# Tuning a helical minibinder against a SpoIIAA-like protein

The target is a SpoIIAA-like protein from Bauldia, or possibly one domain of it. The site is mostly helical, a surface of aromatic and aliphatic side chains with a few charged ones.

Target sequence: MITEIRNLPGRVLGFSLEGTVAAEDYREVLIPTTEAALKEGHKLRLLIVAGPDFKGYAPGAMWDDTAFGFRHFFDFERVAFVCDNEAYTAAVRTVGLLMPAMVRVFAVKDTDEATAWLAE

Starting binder, 68 residues: SPEEEEEERRRRRTLAVLRIARRRLRRMLRDAEASDGSSPPAARRRRLPIRAIRFVLYQVDRQIEALS

Co-folded model of the target and the binder:
């Protein structure tokens, strides 16, 4: 499940990954919310929080995650991924070297630091 | 139609970005594999694991195939 995090600074768009994330979560939550925010005409700062309740990705969900990233390749200026899982964070660091955005990974205990960095 | 033209333009842009990403990932993988046995353990902790590079490359390849 993906839910939007509320009460973030103006250009910061935040999502919480909870339980198992499925392909539908990208199509129904992440993509529509991101595209609505982009209508304001400036690049976004993205917060993704994979907290203690996050269990992983359902089969096929990584396809939608990848498609989202490349569809919006130039739409972000900062991306923070908050997650304690080493495999997922290594993949995000790898993608981060490809993107024009500044991409950082944070431990779950450092979620407030991630939010502050996106607000700078 | 205008809608078909917009979707085609989006597809071409995405495909171009994916092909650039694939070239860069292949270079990163070659570099990581060439240096794997010669690096100190501490230096390896700061490098991306070969498995992560392979995983991202696999995802990128699948997207290219779908859009090609």
């Amino acid at each position: 499940m993906i839910t939007e995090i509320r009460n973030l600074p103006g250009r910061v768009l935040g999502f919480s990954l909870e339980g198992t994330v499925a392909a539908e979560d990208y199509r129904e939550v992440l993509i529509p919310t991101t595209e609505a925010a982009l209508k304001e005409g400036h690049k976004l700062r993205l917060l993704i929080v994979a907290g203690p309740d996050f269990k992983g990705y359902a089969p096929g969900a990584m396809w939608d995650d990848t498609a989202f990233g490349f569809r919006h390749f130039f739409d972000f200026e900062r991306v923070a991924f908050v997650c304690d899982n080493e495999a997922y964070t290594a993949a995000v660091r790898t993608v981060g070297l490809l993107m024009p955005a500044m991409v950082r990974v944070f431990a779950v205990k450092d979620t407030d630091e991630a939010t502050a960095w996106l607000a700078e | 139609s205008p809608e078909e033209e917009e979707e085609e333009r989006r597809r071409r842009r995405t495909l171009a970005v994916l092909r650039i990403a694939r070239r860069r990932l292949r270079r990163m993988l070659r570099d990581a594999e060439a240096s794997d046995g010669s690096s100190p353990p501490a230096a390896r902790r700061r490098r991306l694991p070969i498995r992560a590079i392979r995983f991202v490359l696999y995802q990128v390849d699948r997207q290219i195939e779908a859009l090609s």

The binder's first helix lies against target Phe70, Arg71, Leu98 and the loop residues Phe73 and Phe74. Its second meets target Met62, Trp63, Thr66 and the stretch from Ala90 to Leu97. All structures and binding effects here come from computation, not experiment. Each step is compared with the working design, the best one so far.

## Step 1: R10L and L25Y

Together, R10L and L25Y are predicted to destabilize the complex severely. In the first helix, binder Arg10 starts beside the like-charged target Arg71, while Leu25 rests on target Leu98. The variant cannot be placed reliably, so crowding by tyrosine is only a guess.

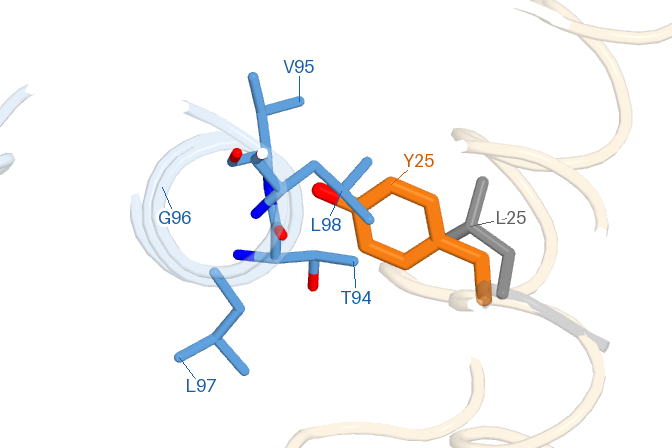
L25Y overlaid on the earlier pose near target Thr94 and Leu98, with the old side chain gray, the new one orange and target residues blue. These views use one predicted model apiece and draw its polar contacts as dashes; the text counts only contacts that most of the models share.

## Step 2: R13V and R24G

R13V with R24G is predicted to be highly damaging, leaving no dependable pose. Binder Arg13 has no lasting target contact, but Arg24 hydrogen-bonds to the backbone of target Leu97 and Leu98. Glycine removes that side chain and may also loosen the helix.

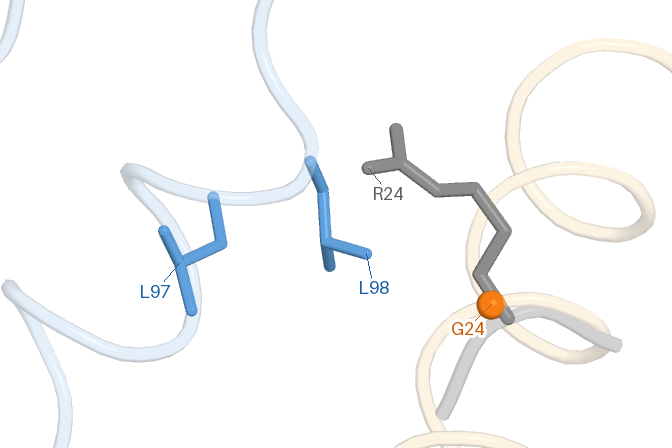
R24G overlaid on the earlier pose, beside target Leu97 and Leu98.

## Step 3: R10V and R62H

R10V and R62H are predicted to stabilize the complex, and both enter the working design. Binder Val10 still touches target Arg71, plausibly without the old charge repulsion, and His62 keeps the contact with target Trp63. Binder Gln59 gains a hydrogen bond to target Thr66, although Gln63 and Ala66 lose their packing against target Trp63. The two contributions cannot be separated.

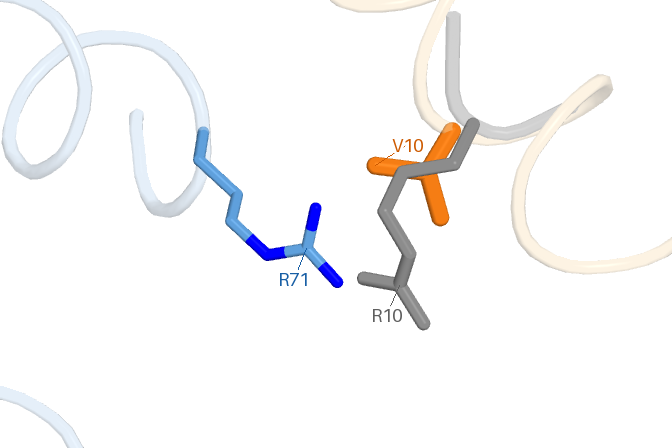
R10V next to target Arg71.

## Step 4: A21S and P49R

Combining A21S with P49R is predicted to be advantageous, so both are carried forward. Binder Ser21 keeps alanine's contact with target Phe70 and adds Leu98. Arg49 gives up proline's contact with target Ala90 and finds no steady partner.

The benefit may be indirect. Binder Arg44 now forms a salt bridge with target Glu86, Met28 reaches target Leu97, and Leu48 leaves target Arg93, Thr94 and Leu97 for Glu86.

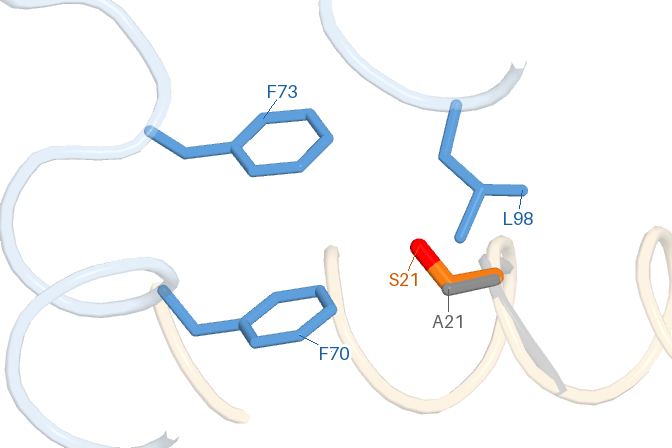
A21S among target Phe70, Phe73 and Leu98.

## Step 5: L48E and A52L

The prediction for L48E with A52L is strong destabilization, with no trustworthy pose. In the second helix, binder Leu48 lies against target Glu86 and Ala90, and Ala52 also meets that alanine. Glutamate would probably repel Glu86, while leucine may overfill the space held by a methyl group.

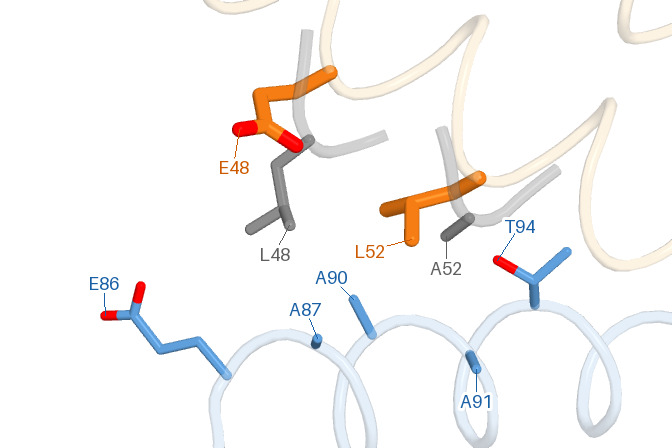
A52L and L48E with target Glu86, Ala90 and Thr94.

## Step 6: L25A and A52L

Pairing L25A with A52L is predicted to be very damaging. No reliable arrangement emerges, but trimming binder Leu25 presumably sacrifices hydrophobic contact with target Leu98, and Leu52 may again crowd target Ala90. Either replacement could be responsible.

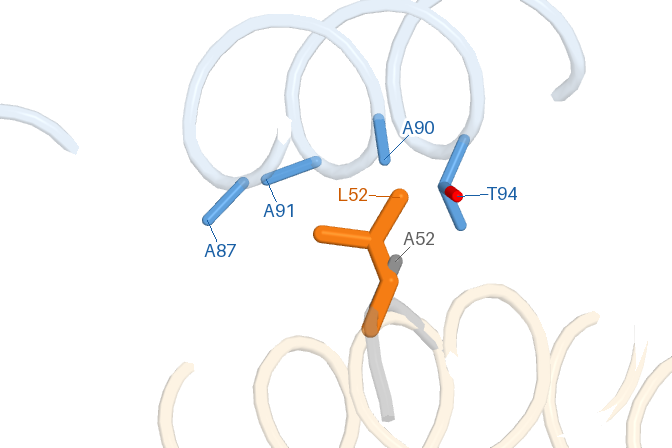
A52L superimposed on the earlier pose, near target Ala87, Ala90, Ala91 and Thr94.

## Step 7: L48Y and V56T

L48Y and V56T are predicted to destabilize the complex. Binder Tyr48 stays on target Glu86 and trades Ala90 for Ala87. Where Val56 touches target Ala91, Thr94 and Val95, threonine retains only Thr94. The two side chains are similar in shape, so the hydroxyl may be a poor match for this largely nonpolar patch.

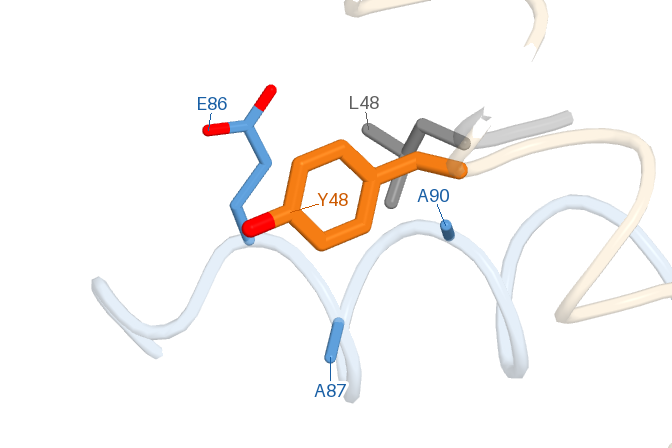
L48Y beside target Glu86, Ala87 and Ala90.

## Step 8: V17W and Q59I

The replacements V17W and Q59I are predicted to be damaging. Binder Trp17 reaches target Leu98 and Met99 but loses valine's contact with Phe74. Ile59 cannot make glutamine's hydrogen bonds to target Trp63 and Thr66, although binder Gln63 picks up one to Thr66. Binder Arg24 also loses its bond to target Leu98, so the new contacts apparently fail to repay the losses.

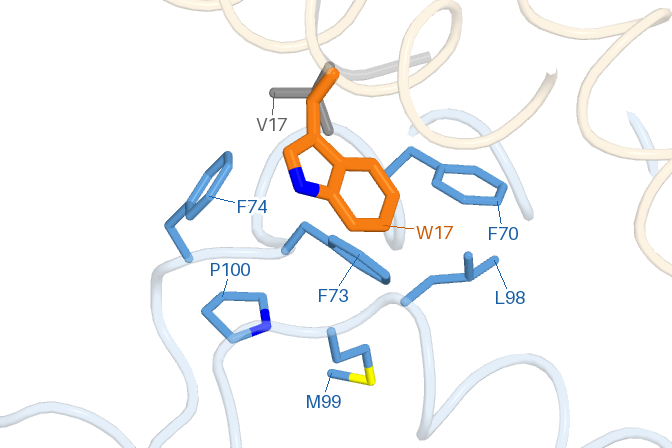
V17W amid target Phe70, Phe73, Phe74, Leu98 and Met99.

## Step 9: S21M and Q59L

With S21M and Q59L, the complex is predicted to be greatly destabilized. Binder Met21 adds a contact with target Phe73, while Leu59 touches target Met62 and Trp63 without glutamine's hydrogen bonds. Binder Val17 leaves target Phe70, and target Arg71 loses both its contact with binder Val10 and its salt bridge to binder Glu7. The longer methionine may be wedging the first helix away.

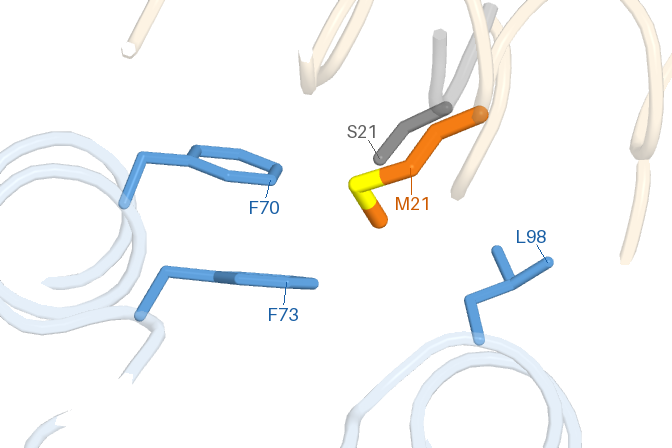
S21M against target Phe70, Phe73 and Leu98.

## Step 10: V17I and R24K

V17I and R24K are predicted to be tolerated, with essentially no change, and the working design stays as it is. Binder Ile17 meets the same three target phenylalanines as valine. Lys24 keeps the backbone hydrogen bond to target Leu97 and still lies against Leu98, though without bonding to it. Both seem to preserve the chemistry that matters.

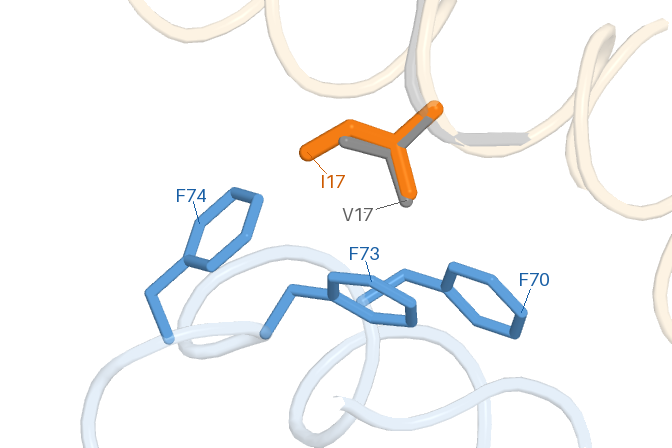
V17I facing target Phe70, Phe73 and Phe74.

## Step 11: E7R and T14Y

Introducing E7R and T14Y is predicted to be damaging. Reversing the charge of binder Glu7 removes its salt bridge with target Arg71, and Val10 loses that partner too. Tyr14 keeps threonine's contact with target Phe70 and adds Arg71, which seemingly does not compensate.

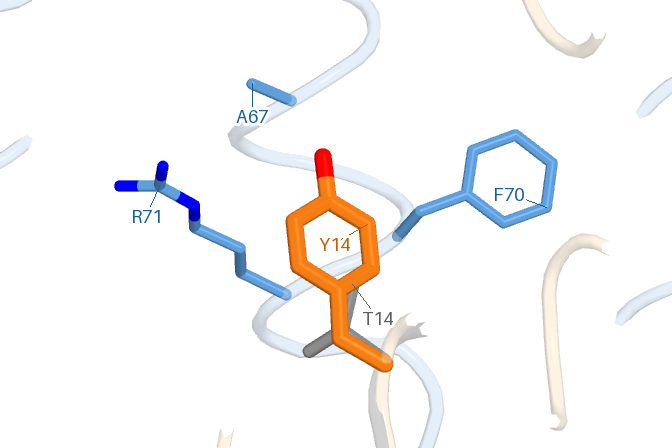
T14Y near target Ala67, Phe70 and Arg71.

## Step 12: F55M and Q63S

F55M plus Q63S is predicted to destabilize the complex sharply. Binder Phe55 sits against target Met62 and Ala91, whereas methionine only grazes target Tyr88. Binder Gln63 hydrogen-bonds to the backbone of target Trp63, a residue the shorter serine hardly reaches. The binder shifts and first-helix contacts go too, suggesting that one or both original residues anchor it.

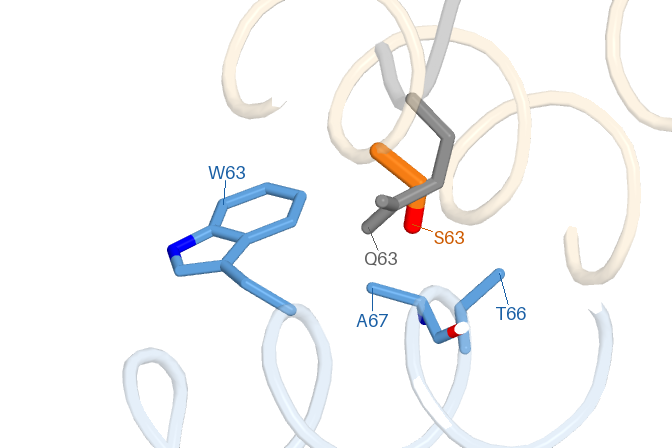
Q63S with target Trp63, Thr66 and Ala67.

## Step 13: E7R and L25M

Severe damage is predicted for E7R with L25M, and no credible pose remains. Binder Glu7 is again unavailable to pair with target Arg71, and flexible methionine replaces the branched Leu25 against target Leu98. The loss exceeds that in step 11, which hints that leucine's shape matters, although L25M is not tested alone.

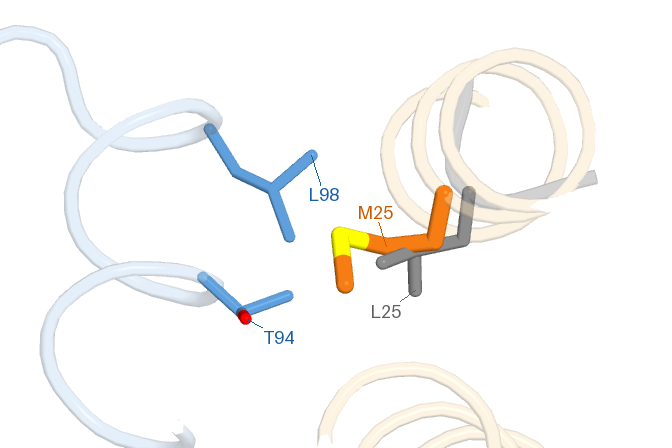
L25M placed on the earlier pose, by target Thr94 and Leu98.

## Step 14: S21L and Q59Y

S21L and Q59Y are predicted to be strongly destabilizing. The binder's placement becomes uncertain, leaving only the old contacts as clues. Leucine may be too large for serine's spot between target Phe70 and Leu98, and tyrosine is unlikely to reproduce glutamine's hydrogen bonds to target Trp63 and Thr66.

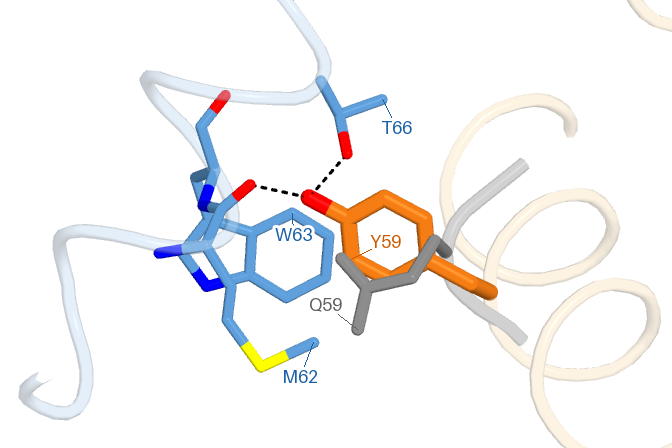
Q59Y alongside target Met62, Trp63 and Thr66.

## Step 15: R24A and L48K

Making R24A and L48K is predicted to be highly damaging, and the complex cannot be modelled with confidence. Alanine cannot supply binder Arg24's hydrogen bonds to the target backbone. Lys48 could in principle pair with target Glu86, but any such attraction appears insufficient.

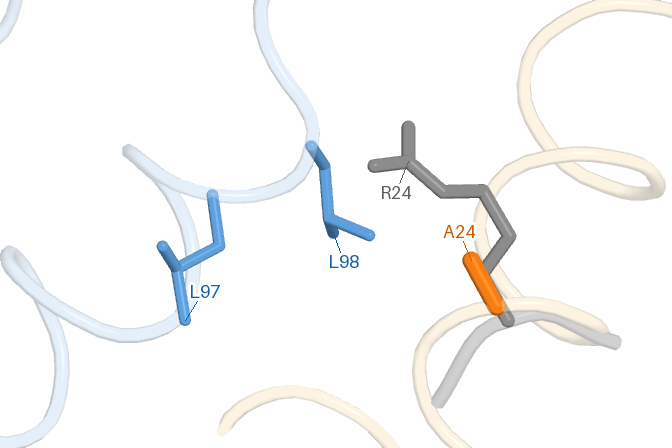
R24A superimposed on the earlier pose, next to target Leu97 and Leu98.

## Step 16: V10K and L25W

For V10K with L25W, a large destabilization is predicted, again without a dependable pose. Lysine returns a positive charge to the neighborhood of target Arg71, and tryptophan may not fit where binder Leu25 meets target Leu98.

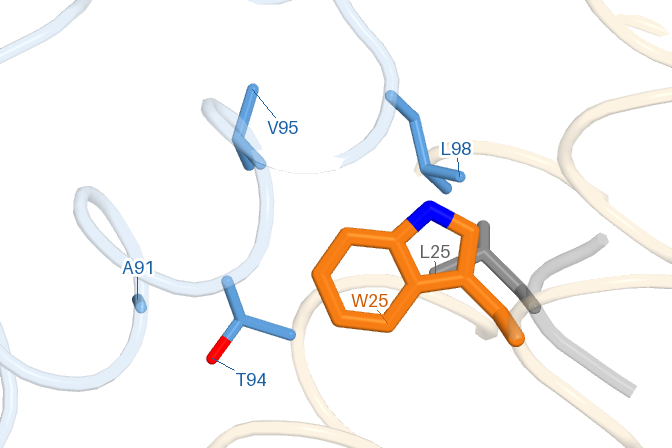
L25W near target Ala91, Thr94, Val95 and Leu98.

## Step 17: L18V and M28Y

L18V and M28Y are predicted to be tolerated but about neutral, so neither is kept. Binder Val18 still touches target Phe70, and Tyr28 takes over methionine's contact with target Leu97. Both positions seem to allow some variation in size.

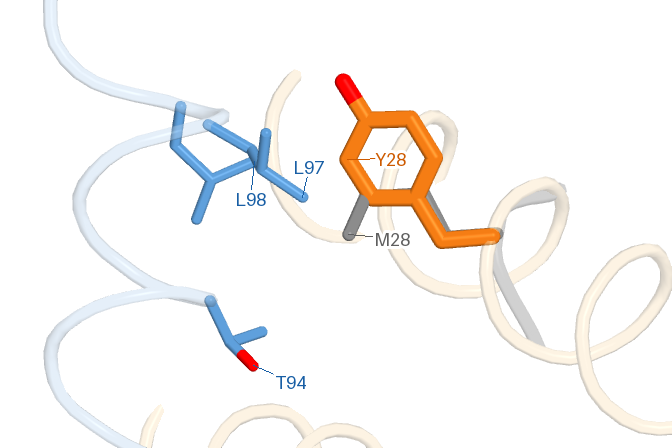
M28Y beside target Thr94, Leu97 and Leu98.

## The resulting design and what the target wants

The best design carries R10V, A21S, P49R and R62H, and is predicted to form a much more stable complex than the starting binder.

Final sequence: SPEEEEEERVRRRTLAVLRISRRRLRRMLRDAEASDGSSPPAARRRRLRIRAIRFVLYQVDHQIEALS

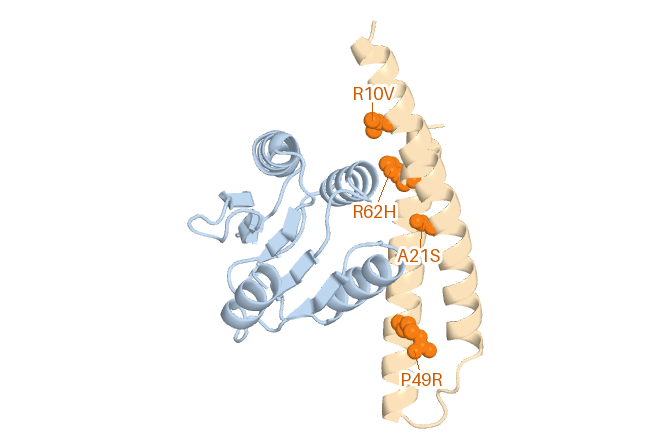
The whole final complex, with the target pale blue, the binder pale orange and side chains that differ from the start as orange spheres.

Because replacements come in pairs, preferences at single positions are inferences. On the binder's first helix, the predictions favor acidic Glu7 and neutral Val10 opposite target Arg71. They favor valine or isoleucine at 17 against the target's phenylalanines, and a small residue such as serine at 21. Position 24 does best with arginine or lysine, long donors that reach the target backbone, and 25 with leucine against target Leu98. Positions 18 and 28 look more forgiving.

On the second helix, the predictions favor Leu48, a small Ala52, aromatic Phe55 and nonpolar Val56 for packing, with Arg44 opposite target Glu86. Glutamines at 59 and 63 supply hydrogen bonds around target Trp63 and Thr66.

The predictions argue against positive charge near target Arg71, extra bulk at binder positions 21 and 52, replacing Leu25, and removing the hydrogen-bonding reach of positions 24, 59 and 63.